Q: The target is a CUB domain-containing protein from an Akkermansiaceae bacterium: MKKLIIAPLVFISMALSAQAQDPVKAGDDAYSMGVYYSARGFNMLPAIDGVDGRGAKVEFLIPVTAGIDYVFLAGRDEYVQDLDIYIYDESGALLIKDRRSSARAGTRFRASYTGSVKVILHIAQANGLGAWSVIVGRRGGGASVEVAKPGDPIPAKPETPAAGN

The starting binder is this nanobody: EVQLVESGGGLVQPGGSLRLSCVGSGRISRTMYTGWYRQAPGQEPEFLARILYFGDTNYADSVKGRFTISRDLAKSTVYLQMDYLKPEDTAVYYCNAKLLVRSKDAWGQGTQVTVSS

Predicted starting complex, target first:
């Protein structure tokens, strides 16, 4: 029995088991940042999760209301080593970037207009695939929606829906 | 991806009420908005109502005070309660959503609402 055959199989098996993404850890990482803001009156929405590798840019379109404070918090597992956050207005102008050399990313901003912002989560550094988790929150706007109309994201006029949907 | 299925359409008398449901196969909590359009024969689609990511709502002027949008995130369902229905509300009603991530639109197949004596 040749050791070379055993060594390649063992290496492949160990490599596969070592690359298990941990979405729970990513979620807990985001939640640990969120506790600070929740204690300060931010209403935090359920996490949005994903798995991506180095160089991925995940785009989020977030509706905003003028005068309201928002937080965008991104946690990760041990395979994601560097996350960056970029926030752009509707014209494509950069409003905020969070380019820390840390694995965690979080930013707070006050919306100066009603509409939407584009948020890019950039996985700047990762070892293979890693899990990320995003929590978005706002302060103001209330828990009871007695419907003030925040300024609209402009509704897309639908194409006439095809019969097949 | 989110697939949307409408239900609850039918025939109703003027002044009556109807509740439409839109069930998403994906999580409706992951949409920038989910809402309703309608299209009568020979006309362009008309926006009616939507509910945004944080729960805010918008209504077209033509339906304010008569229609109410709501959602149940646990059931991945958005509702349109329609009250004081008029013959001019007769149309095919479509559920629509814009995804929060990668900002794609999804549409349901439509459900017929007919308001007549």

A: All structures and outcomes here are computed predictions, untested by experiment.

Q: Numbering sequentially along each chain, the first step swaps R30S, Y33T and V101T in the binder. R30 grazes target A47 and D49, Y33 has no lasting contact, and V101 in CDR3 rests on target F60. How would you characterise the impact on the bound state?

A: It is predicted to be greatly destabilised, so the starting design stays. No reliable pose emerges. Threonine may put an unwelcome hydroxyl against the target's aromatic ring, though the two CDR1 swaps could also be responsible.

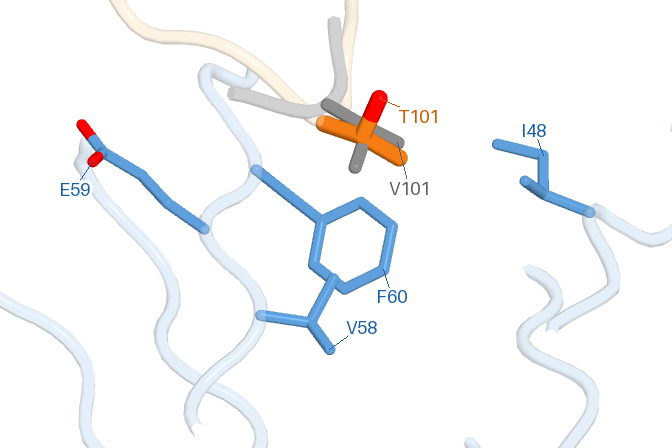
V101T near target I48, V58, E59 and F60, with the old side chain gray, the new one orange and target residues blue. Here and below, any dashes link polar atoms that lie close in one sampled model; the discussion ignores those that don't recur across predictions.

Q: In CDR2, N58 and Y59 both brush target K149. In CDR3, L100 touches target I62 and makes a backbone hydrogen bond with L61. If we introduce N58L, Y59F and L100V, should we expect the binder to improve?

A: Yes, improvement is expected, and this becomes the best design so far. V100 keeps both interactions and adds target I48 and F60, while L58 and F59 make only light contact. Binder Y53 also gains target I62, and V101 gains target I48. Valine may seat the loop better on this hydrophobic patch, but its effect isn't isolated.

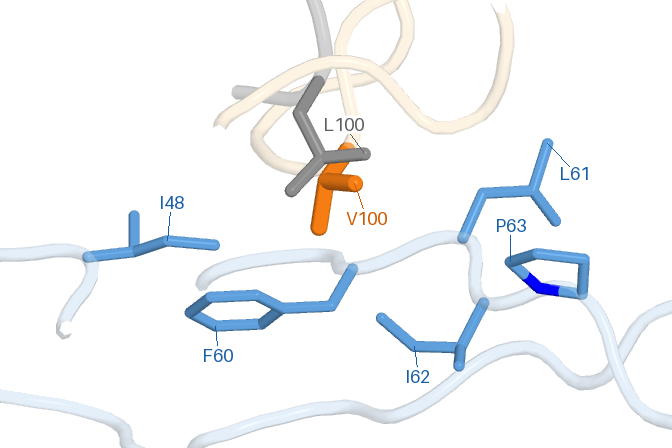
L100V among target I48, F60, L61, I62 and P63.

Q: Binder F59 now skims the target from V145 to A148. What's the binding verdict on F59L?

A: Indifferent: no real change is predicted, so F59 stays. Leucine rests on target V145 and forms backbone hydrogen bonds with E146 and A148, while binder S103 loses target L61. The gains and the loss may offset each other.

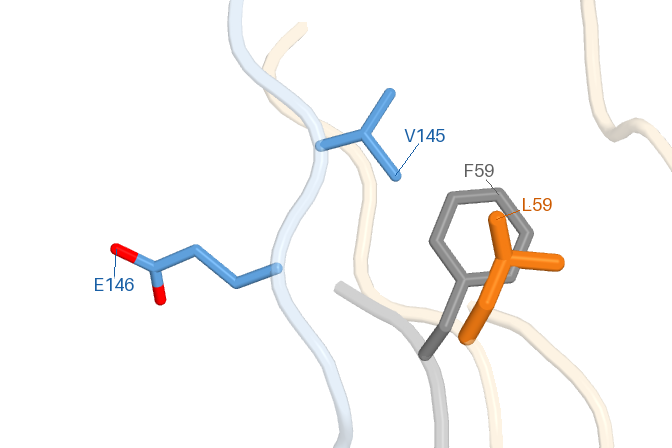
F59L beside target V145 and E146.

Q: Binder L52 lies against target P63, N96 has no steady partner, and V101 touches target I48 and F60. True or false: L52M, N96Q and V101P together make a weaker binder.

A: True, it is predicted to become far weaker, and the swaps are dropped. The binder cannot be placed with confidence. Proline might distort CDR3 between two residues that hydrogen-bond to a target strand, though the other swaps may contribute.

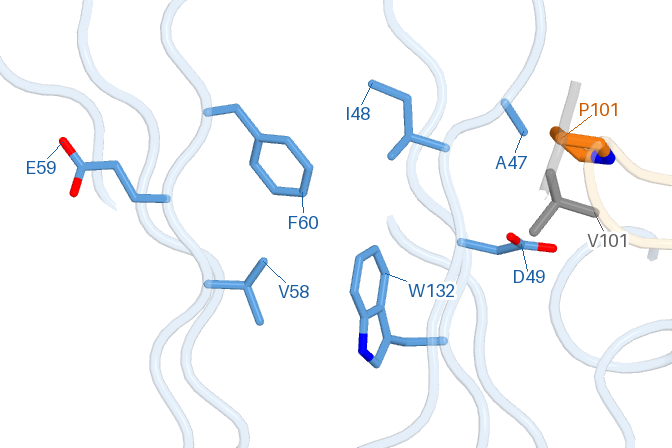
V101P near target I48, E59, F60 and W132.

Q: Binder T34 makes no stable contact, while Y53 in CDR2 nestles among target L45, I48, I62, P63 and V136. How do T34M and Y53F affect the bound state?

A: The modelled bound state is destabilised, so neither is kept. F53 has the same partners, but binder V101 loses target I48 and S103 loses target L61. The contacts don't reveal whether the missing hydroxyl or the larger residue at 34 causes this.

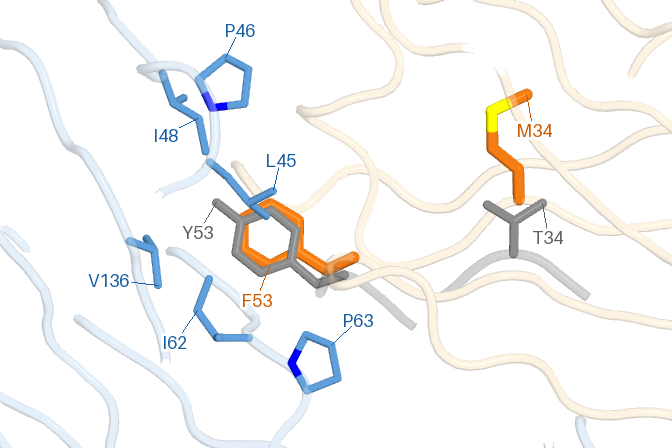
Y53F and T34M, with target L45, I48, I62, P63 and V136.

Q: Binder T57 makes a backbone hydrogen bond with target V145, and F59 skims that same stretch. R102 in CDR3 has a salt bridge with target D52 and a backbone bond with E59. Should we expect T57F, F59R and R102E to improve the binder?

A: No, expect a decline, so the best design so far stands. F57 adds packing on target V145 and E146 and a backbone bond with V147, while R59 pairs with target E146. Binder F47 and L58 also gain contacts. However, E102 only grazes target E59, and V101 loses target I48. Putting a negative charge near acidic target residues plausibly outweighs the gains.

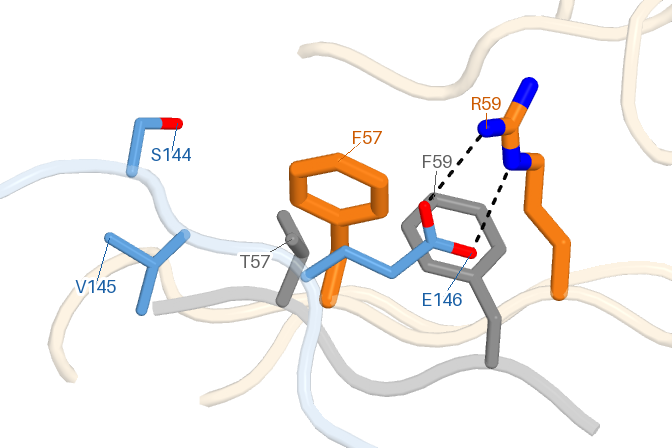
T57F and F59R beside target S144, V145 and E146.

Q: M32 in CDR1 touches target L61 and P63, and F54 in CDR2 sits against target L45, Y70, V136, G137 and R138. What's the verdict on M32Q with F54K?

A: Unfavorable: much weaker predicted binding, and both are discarded. There is no dependable pose. Each swap puts a polar group where a hydrophobic side chain packed, so either could be costly.

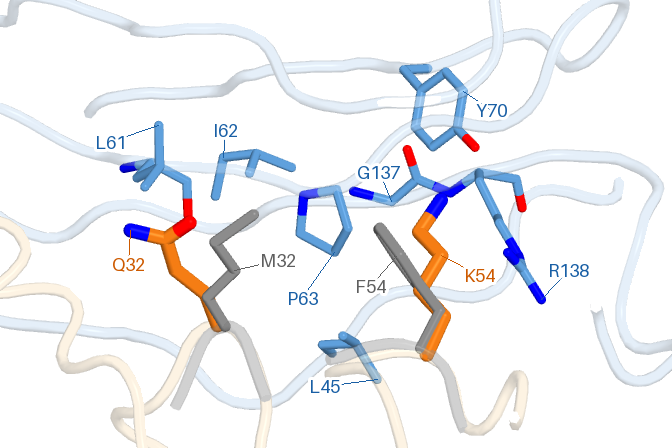
F54K and M32Q laid onto the earlier design's pose, with target L45, L61, P63, Y70 and R138.

Q: Binder Y53 still lies among target L45, I48, I62, P63 and V136. True or false: Y53G weakens binding.

A: True, predicted binding is far weaker, so tyrosine stays. No convincing pose remains. Glycine removes the ring covering this hydrophobic surface and probably loosens the loop too.

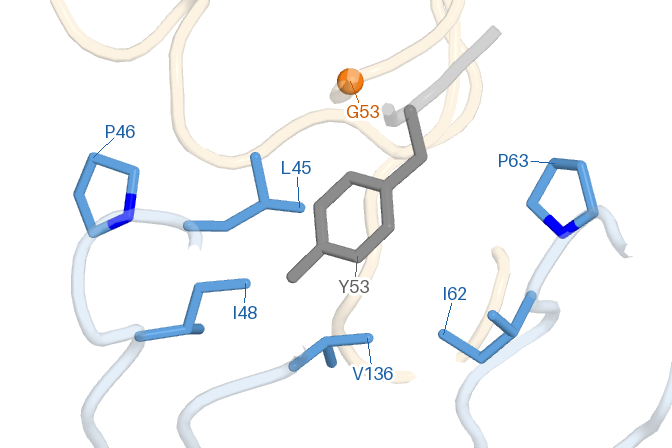
Y53G near target L45, I48, I62, P63 and V136.

Q: Binder L58 brushes target E146, V147 and K149, and V101 rests on target I48 and F60. How would you characterise the impact of L58E and V101L?

A: The bound state is predicted to be stabilised, making this the best design so far. L101 keeps both partners and reaches target W132, while E58 only skims target K149. Binder R30 now packs against target I48 and hydrogen-bonds to the backbone of A47. The longer leucine probably fills the patch better, and glutamate may suit the nearby lysine, but their shares can't be separated.

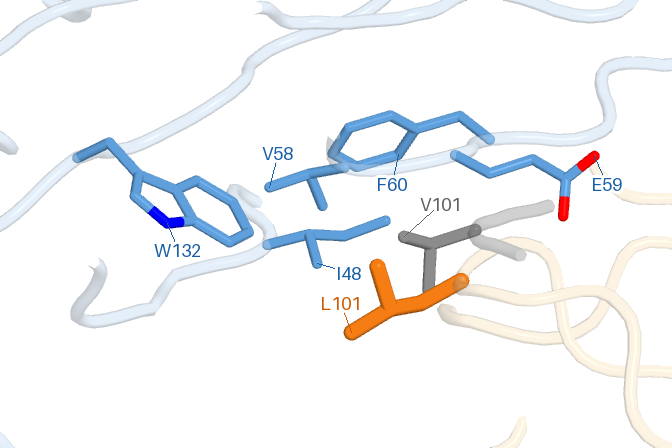
V101L among target I48, V58, E59, F60 and W132.

Q: Binder V100 contacts target I48, F60 and I62, with its backbone bonded to L61. If we introduce V100W, should we expect improvement?

A: No, expect a steep decline, so valine stays. The binder no longer finds a reliable pose. A site that accepts leucine or valine is probably too tight for tryptophan while the backbones remain paired.

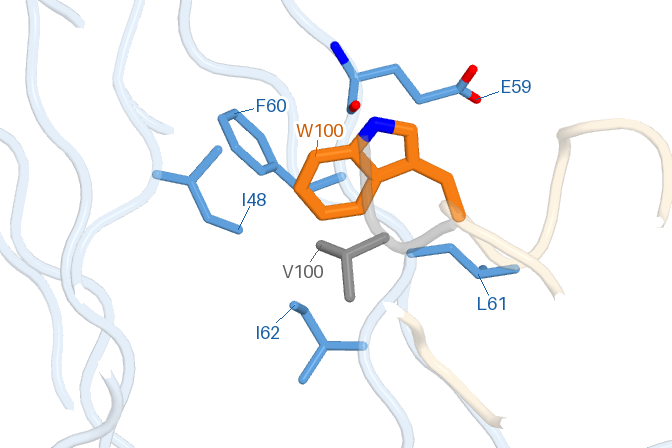
V100W laid onto the earlier design's pose, with target I48, F60, L61 and I62.

Q: Binder M32 lies against target L61 and P63. What's the binding verdict on M32A?

A: Favorable: stronger predicted binding, and alanine joins the best design so far. It touches the same residues, so the contacts alone don't explain the gain. Perhaps a methyl group suffices here, sparing the cost of fitting in a long, flexible side chain.

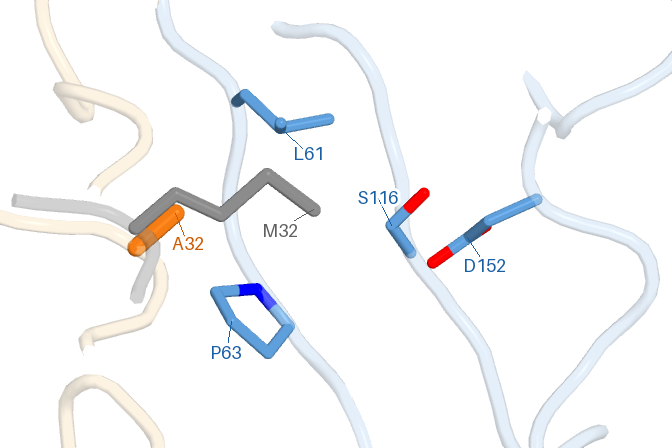
M32A near target L61, P63, S116 and D152.

Q: Binder A32 touches target L61 and P63, Y53 covers target L45, I62, P63 and V136, and R102 holds target D52 and E59. True or false: A32L, Y53L and R102G make a weaker binder.

A: True, it is predicted to be much weaker, and none carries forward. The pose moves. L32 adds target I62 and binder F47 gains target I154, but L53 loses target V136, and G102 loses both the salt bridge and the backbone bond. Binder V100 and L101 also part from target I48 and W132 respectively. Losing the arginine anchor while reshaping the packing may unseat CDR3, though no single swap can be blamed.

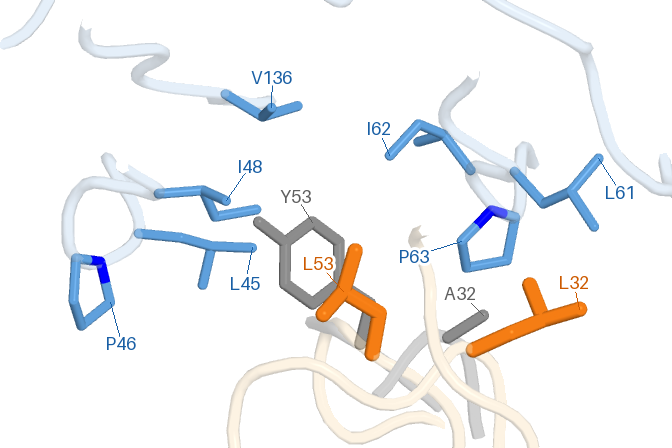
Y53L and A32L, with target L45, L61, I62, P63 and V136.

Q: S29 in CDR1 has no lasting contact, and binder E58 lightly touches target E146, V147, K149 and P150. What do S29L and E58K do to the bound state?

A: They are predicted to destabilise it severely, so both are dropped. No trustworthy pose emerges. The new lysine might repel target K149, or leucine might alter the shape of CDR1.

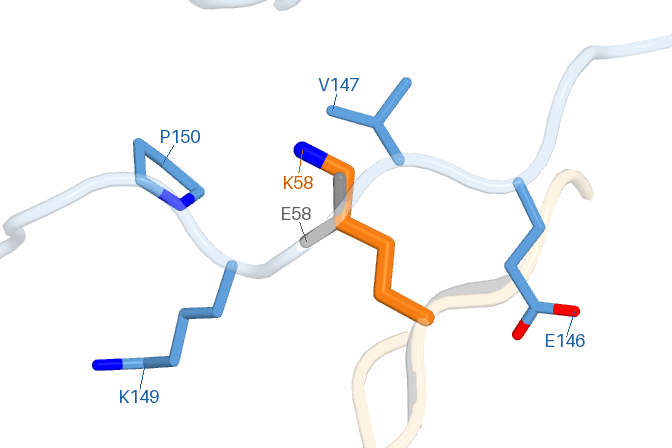
E58K laid onto the earlier design's pose, with target E146, V147, K149 and P150.

Q: Binder F54 sits against target L45, Y70, V136, G137 and R138. Should we expect F54Q by itself to improve the binder?

A: No, expect a large decline, so phenylalanine stays. The pose becomes uncertain. A polar amide probably cannot replace the ring's broad hydrophobic face, which also fits the earlier result involving lysine here.

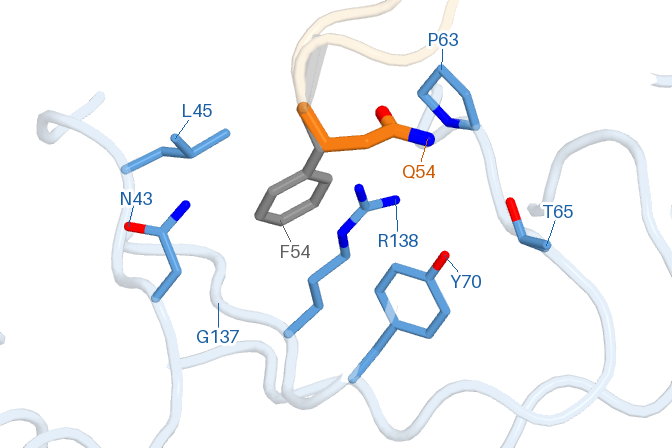
F54Q laid onto the earlier design's pose, with target L45, Y70, G137 and R138.

Q: Binder V100 rests on target I48 and F60 and pairs with the backbone of L61. What's the verdict on V100K?

A: Unfavorable: far weaker computed binding, so it is set aside. The binder has no settled placement. Lysine would probably bury a charge among hydrophobic residues, suggesting that polarity matters here as well as size.

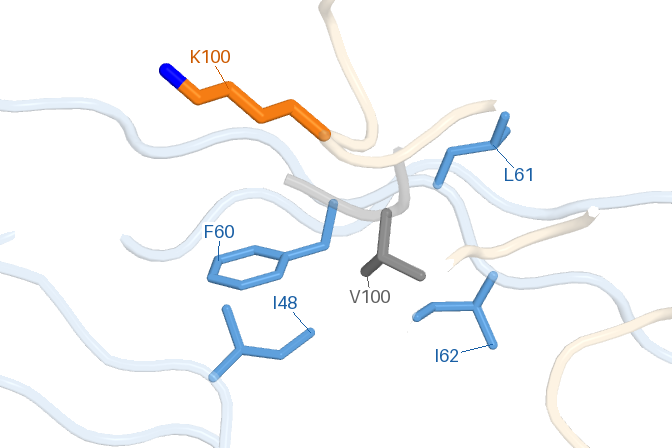
V100K laid onto the earlier design's pose, with target I48, F60, L61 and I62.

Q: Binder A32 contacts target L61 and P63. True or false: A32V makes a weaker binder.

A: True, it is predicted to become far weaker, so alanine stays. Valine keeps both partners and binder S103 gains target L61, but the pose shifts. Size alone is an unlikely cause, since the larger methionine is tolerated. Valine branches close to the backbone and may crowd a spot that methionine can bend away from.

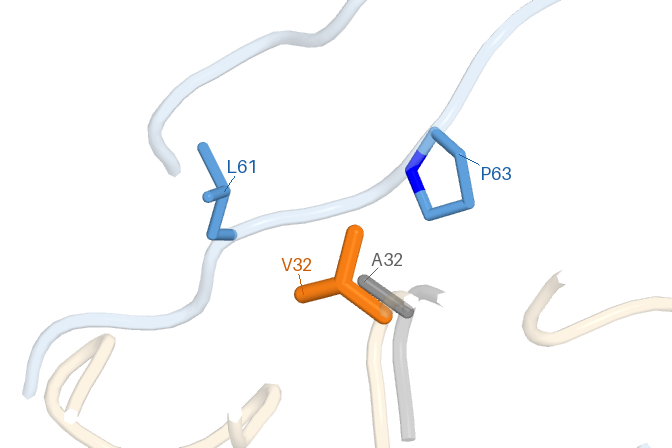
A32V beside target L61 and P63.

Q: Which design is best overall?

A: The one carrying M32A, N58E, Y59F, L100V and V101L. It is predicted to bind far better than the start, with a confidently modelled interface. Its sequence is: EVQLVESGGGLVQPGGSLRLSCVGSGRISRTAYTGWYRQAPGQEPEFLARILYFGDTEFADSVKGRFTISRDLAKSTVYLQMDYLKPEDTAVYYCNAKLVLRSKDAWGQGTQVTVSS

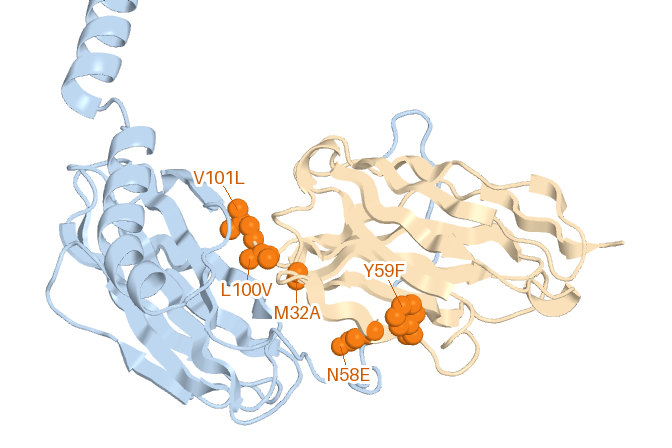
The whole final complex, with the target pale blue, the binder pale orange and side chains that differ from the start as orange spheres.

Q: What does this target want from a binder?

A: The predictions favor a CDR3 whose backbone pairs with target E59 and L61, and whose aliphatic side chains cover target I48, F60 and W132. Valine at 100 and leucine at 101 fit best among the designs tried, though each arrives with other swaps. Beside them, arginine at 102 meets target D52.

In CDR2, they favor aromatic rings: Y53 against target L45, I62, P63 and V136, and F54 reaching target Y70 and R138. Position 32 does best with alanine, while 59 accepts phenylalanine or leucine. Binder R50 and D56 form salt bridges with target D152 and R138, and framework residues pack along target I154, P155 and P158, but no swap tests these.

The predictions argue most clearly against removing either CDR2 ring, placing a very bulky or charged residue at 100, or using valine at 32. Less certainly, because the evidence comes from combined swaps, they disfavor threonine or proline at 101, lysine at 58, and giving up the arginine at 102.